# Fitting an antibody Fv to a PadR family regulator

The starting design was an antibody Fv set against a PadR family transcriptional regulator from the Terrabacteria group. Its VH loops lay mainly across the target's helices, while VL CDR1 reached toward the neighbouring strands. Every structure and outcome described here came from computational prediction, and none was measured.

Target: MDIEDWKSQLKRGSLELCILTLLKNRPYYGYELITVLSNWEIVAAKENTIYPLLRRLTKENFLESYWEDAENGPRRKYYCITPLGIKYLVEMTTQWTYLKLAITDIQKYEEE

Starting design: VH: QVQLVQSGAEVKKPGASVKVSCKGSGYNFLILNLHWVRQAPGQRLEWIGEIDPLLDTRKYNQKFKGRVTLTVDISASTAYMELSSLRSEDTAVYYCARQILLSGGDYALDIWGQGTLVTVSS VL: DVVMTQSPLSLPVTPGEPASISCRSSQSLSRSGTRWRLNWYLQKPGQSPQLLIYGASNRASGVPDRFSGSGSGTDFTLKISRVEAEDVGVYYCMQTTQIPYTFGQGTKVEIK

Predicted structure:
Amino acid sequence: MDIEDWKSQLKRGSLELCILTLLKNRPYYGYELITVLSNWEIVAAKENTIYPLLRRLTKENFLESYWEDAENGPRRKYYCITPLGIKYLVEMTTQWTYLKLAITDIQKYEEE
Amino acid sequence: QVQLVQSGAEVKKPGASVKVSCKGSGYNFLILNLHWVRQAPGQRLEWIGEIDPLLDTRKYNQKFKGRVTLTVDISASTAYMELSSLRSEDTAVYYCARQILLSGGDYALDIWGQGTLVTVSS
Amino acid sequence: DVVMTQSPLSLPVTPGEPASISCRSSQSLSRSGTRWRLNWYLQKPGQSPQLLIYGASNRASGVPDRFSGSGSGTDFTLKISRVEAEDVGVYYCMQTTQIPYTFGQGTKVEIK
Repeated sequence: MDIEDWKSQLKRGSLELCILTLLKNRPYYGYELITVLSNWEIVAAKENTIYPLLRRLTKENFLESYWEDAENGPRRKYYCITPLGIKYLVEMTTQWTYLKLAITDIQKYEEE
Repeated sequence: QVQLVQSGAEVKKPGASVKVSCKGSGYNFLILNLHWVRQAPGQRLEWIGEIDPLLDTRKYNQKFKGRVTLTVDISASTAYMELSSLRSEDTAVYYCARQILLSGGDYALDIWGQGTLVTVSS
Repeated sequence: DVVMTQSPLSLPVTPGEPASISCRSSQSLSRSGTRWRLNWYLQKPGQSPQLLIYGASNRASGVPDRFSGSGSGTDFTLKISRVEAEDVGVYYCMQTTQIPYTFGQGTKVEIK
């Protein structure tokens, strides 16, 4: 069993949370999200992973998108979180906290 | 009904600290950020900072960084602003205000507390 | 810091007549797309500020349609089509493009 398989599973389970967390703070365009996420290897993602995820989150109404006209350079498609997306992020953050606490408790578990 | 209710007026001496509370009701306290804004007598509104109760993160006006601390007690639906090393120019009405989420990722401050007068005098 | 400049600072009006308040920023208030991060507040005598306009042109819930906002870039305007006695107070513009978020000096509207 390869540790890279485990890391891939962690990424699949957490990337959506990371993206919505960033977008709670401000809008981002897709390449900007790729760049920011690259600061953390476990959640770093390429275009072929990020853009389908952004499209799905938009289709589910957790995100909106809009184009920005640039003075010098290509237009950028920005994503921003919606009220429904915030509600989902609250639920995801709550469950993440429970998972973190559960793992910590299991690590300290002692049989009676 | 959505409300923000702040603690009462304070009179402090220079060099002291003050801690102002802001209790929210009528909404889920975790969902929306809280901002702190002050207004010295006859002056414009001045932004102090904001706290994100969900992420437990803060942004500060650099003018106040090092002297201001924003905290939250989620179980009590209450935010706190503590300002230390008080000076006479810190005499102001201090407001908490709730951020409303706007499409496009912008925000506005839709519900404000009643304000807390902090007077710093010798 | 982004400097916000309002004019006029004092605006005596006759009830039933229009009023216009200008707000100018030292930098463009576009952060993403064509959306303008400019809000308007009214502080009535002895009260907390209340939101009137967000995103330069959108009325907040419960705000009468005699209030309208417009502008782009660095120049923004709040208009009251017919001033009423309840409209007295100090009007502030606020930018939210970058921290620290900043307010204009205020425009005091009062009845002649």

Residues are numbered sequentially along each chain, and binder positions are marked VH or VL.

VH Leu54 rested among the target's Lys24, Leu89, Val90 and Thr93. That lysine also formed a salt bridge with VH Asp52 and a hydrogen bond with VH Asn33. VH Ile31 and VH Leu101 shared target Ile86, while VL Ser32 and VL Arg35 leaned on target Tyr66. Each step began from the working design, the best found up to that point.

## VH CDR1 and the helix around Ile86

VH I31V was predicted to be harmless, scoring about level with the start. Valine is one carbon smaller than isoleucine and touched target Ile86 just as isoleucine had, so that carbon apparently contributed little. The working design stayed as it was.

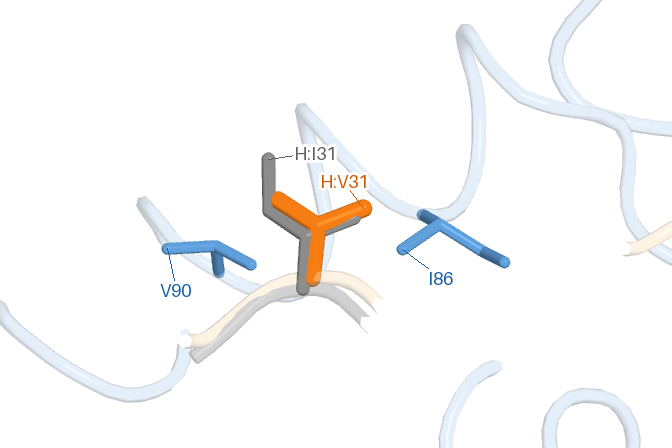
VH I31V beside target Ile86 and Val90, with the old side chain gray, the new one orange and target residues blue. Each close-up shows one of several predicted models, with close polar atoms joined by dashes; the text goes by what most predictions agree on, which may be fewer bonds.

VH I31Y scored above the start and became the working design. Tyrosine traded the contact with target Ile86 for packing against Lys87 and Val90. A ring can cover both a lysine's hydrocarbon stem and a valine, which may explain the gain. Elsewhere, VL Arg31 left the like-charged target Arg26 and hydrogen-bonded to Tyr66, although VL Gly33 lost its backbone bond to target Glu68.

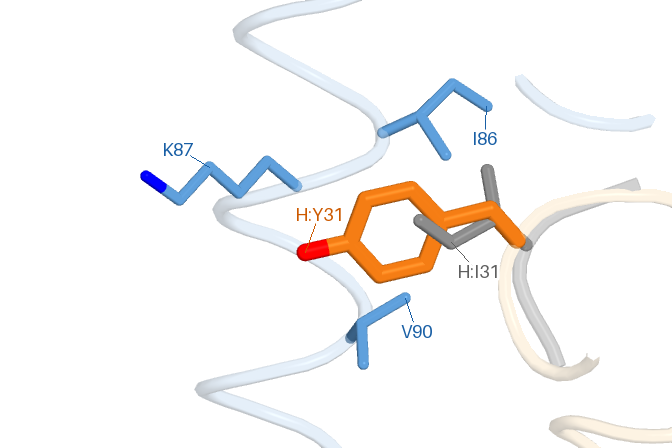
VH I31Y with target Ile86, Lys87 and Val90.

## Polar contacts from VH CDR3 and VL CDR1

Pairing VH Y107F with VL T34V made little difference, and neither was kept. Each mutation removed a hydroxyl: VH Tyr107 had hydrogen-bonded to the backbone of target Lys24, and VL Thr34 to target Glu68. Neither replacement held a lasting contact. Those bonds may have been worth little, or new packing by VH Leu55 and VL Arg31 may have compensated.

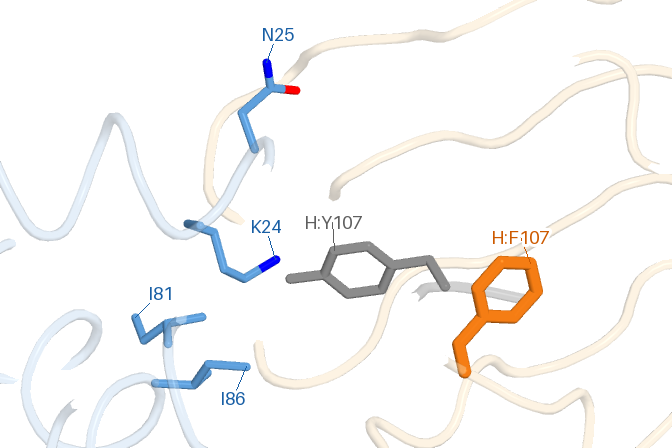
VH Y107F with target Lys24, Asn25, Ile81 and Ile86.

VL R35Y scored about the same as the working design and was set aside. Arginine had lain against target Tyr66 and formed a salt bridge with Glu68, whereas tyrosine only grazed Pro27. The Fv shifted, and a new backbone hydrogen bond between VH Gly104 and target Ile81 perhaps helped offset the loss.

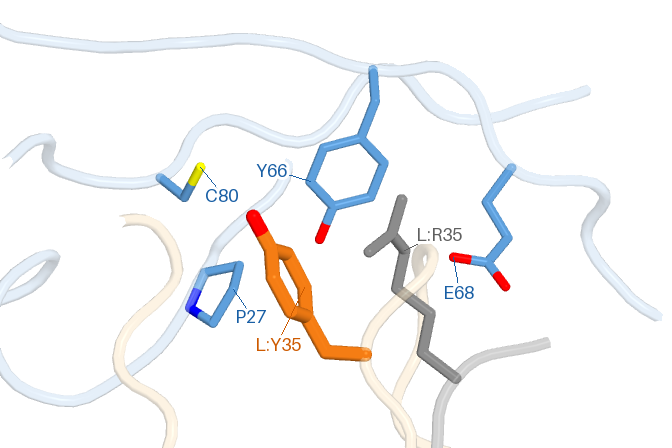
VL R35Y with target Pro27, Tyr66, Glu68 and Cys80.

## VH CDR2 beside Lys24

The combination of VH L54E and VL R37G was predicted to be harmful and was dropped. Glutamate gained a salt bridge to target Lys24 and a hydrogen bond to Thr93, but lost leucine's contact with Leu89. VH Asn33 also let go of the lysine. Placing a charge in this largely hydrophobic patch may have cost more than the new bonds repaid. VL Arg37 had only brushed target Arg26 and Pro27, though its removal could have contributed.

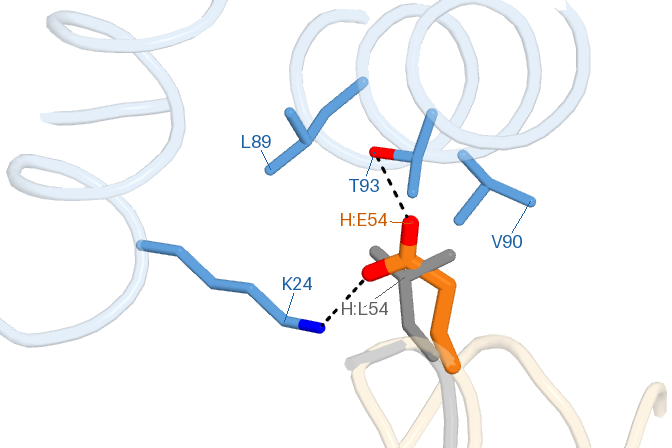
VH L54E among target Lys24, Leu89, Val90 and Thr93.

## VH CDR3 along Ile81 to Pro83

With VH Y31V and VH L101M, the Fv scored below the working design, which remained unchanged. Valine went back to target Ile86, giving up Lys87 and Val90. Leucine had spanned target Ile81, Thr82 and Pro83, but the more flexible methionine held only Pro83, and the pose moved. Either loss of packing could have been responsible.

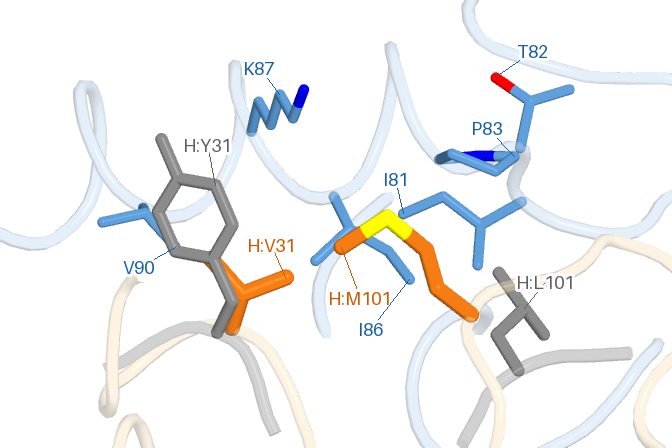
VH L101M and VH Y31V with target Ile81, Thr82, Pro83, Ile86, Lys87 and Val90.

VH L101V plus VH G104S was predicted to be harmful, so both were discarded. The shorter valine left the target's Ile81 to Pro83 stretch for Ile86, while serine, like glycine before it, made only glancing contact. VH Tyr107 lost its hydrogen bond, and VL Arg31 returned to the vicinity of target Arg26. Reduced reach at VH position 101 was one plausible cause.

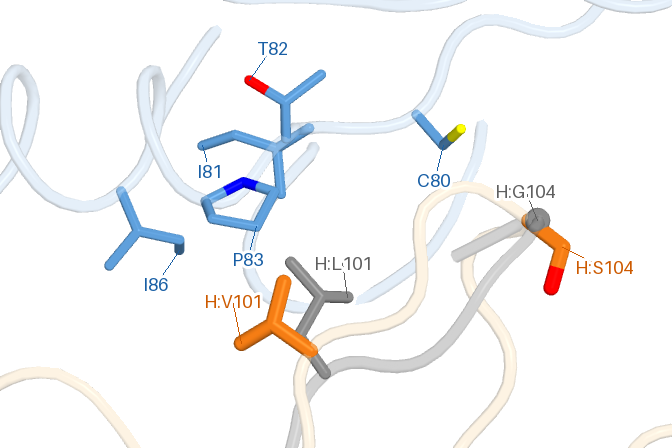
VH L101V and VH G104S with target Cys80, Ile81, Thr82, Pro83 and Ile86.

A step combining VH N33K and VH L101F scored below the working design and was not carried forward. Lysine hydrogen-bonded to target Asn25 in place of asparagine's bond to Lys24, and VH Lys59 lost its own bond to Asn25. Phenylalanine settled on target Ile86. All three replacements for VH Leu101 had thus lost target Ile81 and Thr82, suggesting that leucine's shape suited that stretch, although none was tested alone.

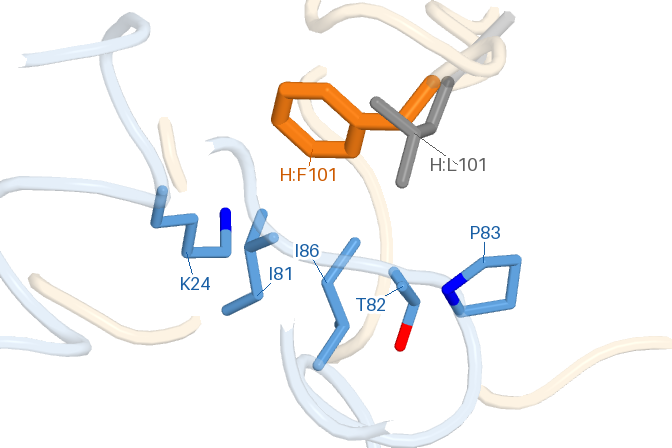
VH L101F with target Lys24, Ile81, Thr82, Pro83 and Ile86.

## The CDR1 loops of both chains

Together, VH L32F and VL R31Q were predicted to be helpful, and both entered the working design. VH position 32 had no stable target contact before or after. VL Arg31 had touched target Pro27 and hydrogen-bonded to Tyr66; glutamine merely skimmed Arg26, and VL Ser32 took over bonding to the tyrosine. Removing a positive charge near target Arg26 may have helped, or phenylalanine may have steadied its own loop. The contacts did not settle the question.

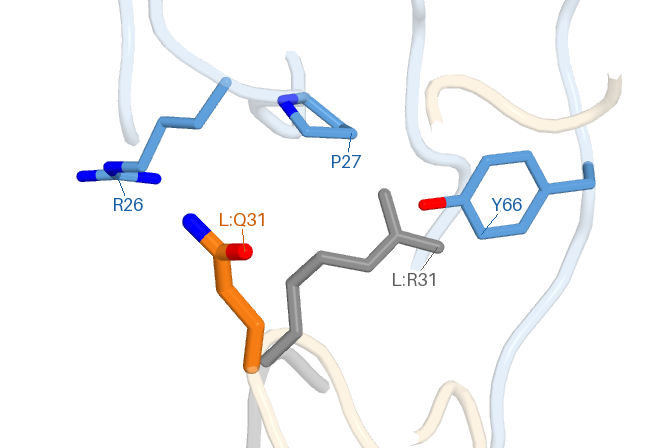
VL R31Q with target Arg26, Pro27 and Tyr66.

VL R35G came out as harmless in the prediction, but brought no gain and was not adopted. Glycine gave up the packing on target Tyr66 and the salt bridge to Glu68, while VL Ser32 and VL Gly33 made new backbone hydrogen bonds to the target. Once again, the salt bridge appeared dispensable.

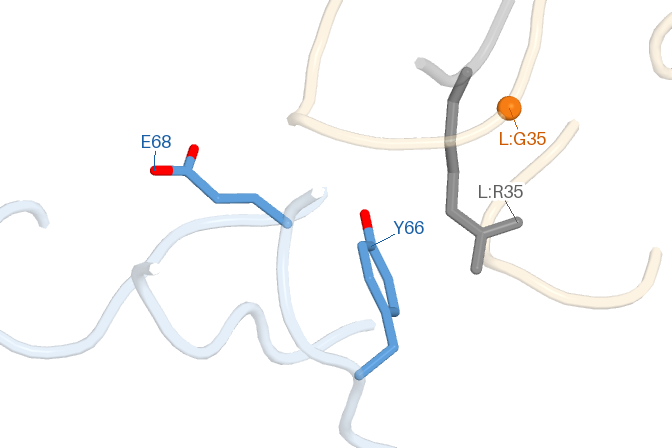
VL R35G with target Tyr66 and Glu68.

VH Y31M with VL G33Y scored roughly level, leaving the working design in place. Methionine lay against target Ile86 and Lys87, preserving the lysine contact that tyrosine had made and that isoleucine and valine had lacked. The new VL tyrosine touched target Asp69 and bonded through its backbone to Glu68. Methionine may have been an adequate substitute, or the VL gains may have masked a loss.

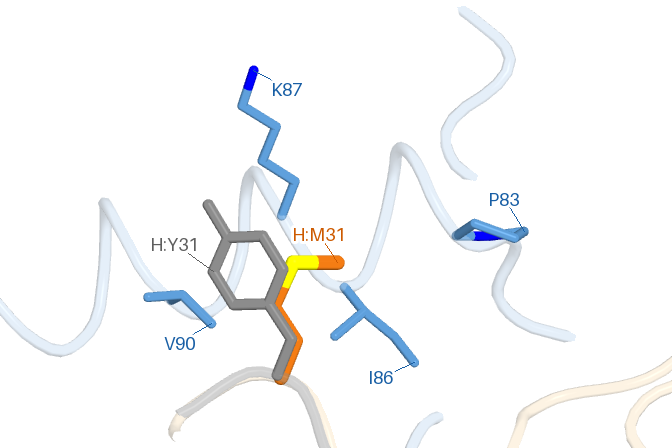
VH Y31M with target Pro83, Ile86, Lys87 and Val90.

## VH CDR2 against Leu89 and Thr93

On its own, VH L54Y scored far below the working design and was rejected. Tyrosine kept leucine's contacts with target Leu89, Val90 and Thr93 and added Lys24, while VL Ser32 lost its hydrogen bond to target Tyr66. These changes hardly explained so large a drop. Possibly the site could not comfortably accommodate a bulky ring with a polar tip.

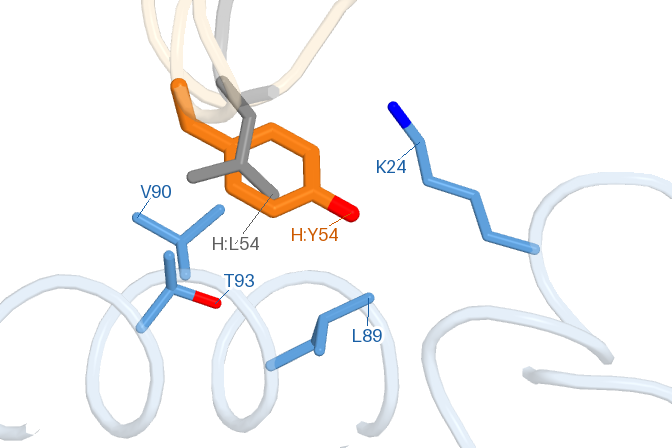
VH L54Y among target Lys24, Leu89, Val90 and Thr93.

VH L55F and VL T34V were jointly predicted to be helpful and were carried forward. Leucine had touched only target Thr21, whereas phenylalanine also reached Lys24, Leu89 and Thr93, bridging two helices. Valine exchanged threonine's hydrogen bonds to target Glu68 for packing on Pro27, and VL Ser32 switched its hydrogen bond from target Tyr66 to Arg26. The ring's broader coverage was a plausible source of the gain, but the two mutations were not separated.

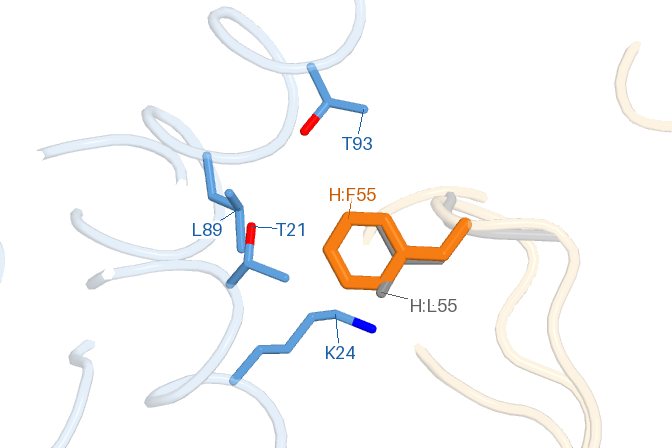
VH L55F with target Thr21, Lys24, Leu89 and Thr93.

VH L54E, this time with VL S32A, was predicted to be very harmful, and the pair was discarded. Glutamate again formed a salt bridge with target Lys24, hydrogen-bonded to Thr93 and the Val90 backbone, and lost Leu89. Alanine gave up serine's hydrogen bonds to target Arg26 and the Pro27 backbone, resting on Tyr66 and Tyr78 instead. Both mutations may have hurt, and the added polar bonds did not rescue the design.

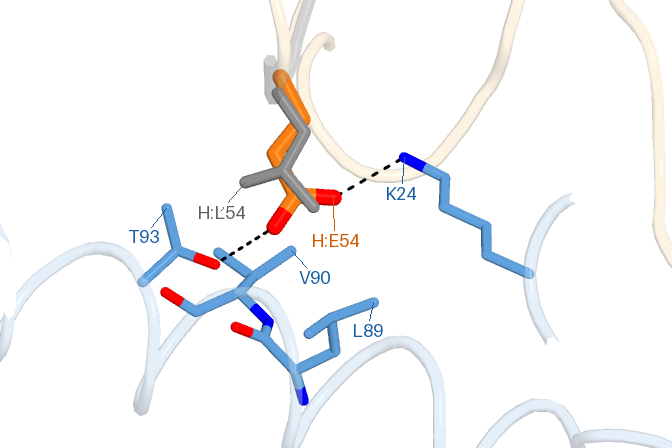
VH L54E with target Lys24, Leu89, Val90 and Thr93.

## The whole interface

The best design carried VH I31Y, L32F and L55F together with VL R31Q and T34V. It scored far above the start, and its interface was predicted with confidence.

Final design: VH: QVQLVQSGAEVKKPGASVKVSCKGSGYNFLYFNLHWVRQAPGQRLEWIGEIDPLFDTRKYNQKFKGRVTLTVDISASTAYMELSSLRSEDTAVYYCARQILLSGGDYALDIWGQGTLVTVSS VL: DVVMTQSPLSLPVTPGEPASISCRSSQSLSQSGVRWRLNWYLQKPGQSPQLLIYGASNRASGVPDRFSGSGSGTDFTLKISRVEAEDVGVYYCMQTTQIPYTFGQGTKVEIK

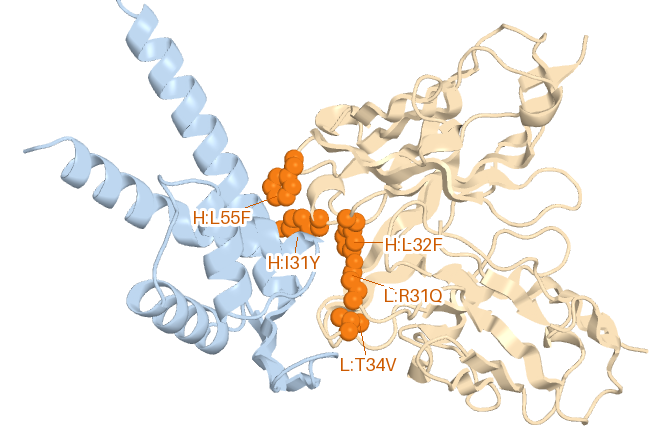
The final complex, with the target pale blue, the binder pale orange and side chains that differ from the start as orange spheres.

The predictions favored hydrophobic coverage of the target's helices: leucine at VH 54 and phenylalanine at VH 55 over target Leu89 and Thr93, and a side chain at VH 31 long enough to reach target Lys87, with tyrosine the best supported. The best design also kept VH Leu101 along target Ile81 to Pro83, and held target Lys24 through polar contacts from VH Asn33, Asp52 and Tyr107, though the tyrosine's bond seemed replaceable.

VL CDR1 was more forgiving, and its bonds to target Glu68 appeared optional. The favored loop had neutral glutamine at VL 31, serine at VL 32 bonding to target Arg26 and Pro27, and valine at VL 34 against that proline. The predictions argued most clearly against tyrosine at VH 54. On the evidence of paired mutations, they also discouraged glutamate there and methionine, valine or phenylalanine at VH 101.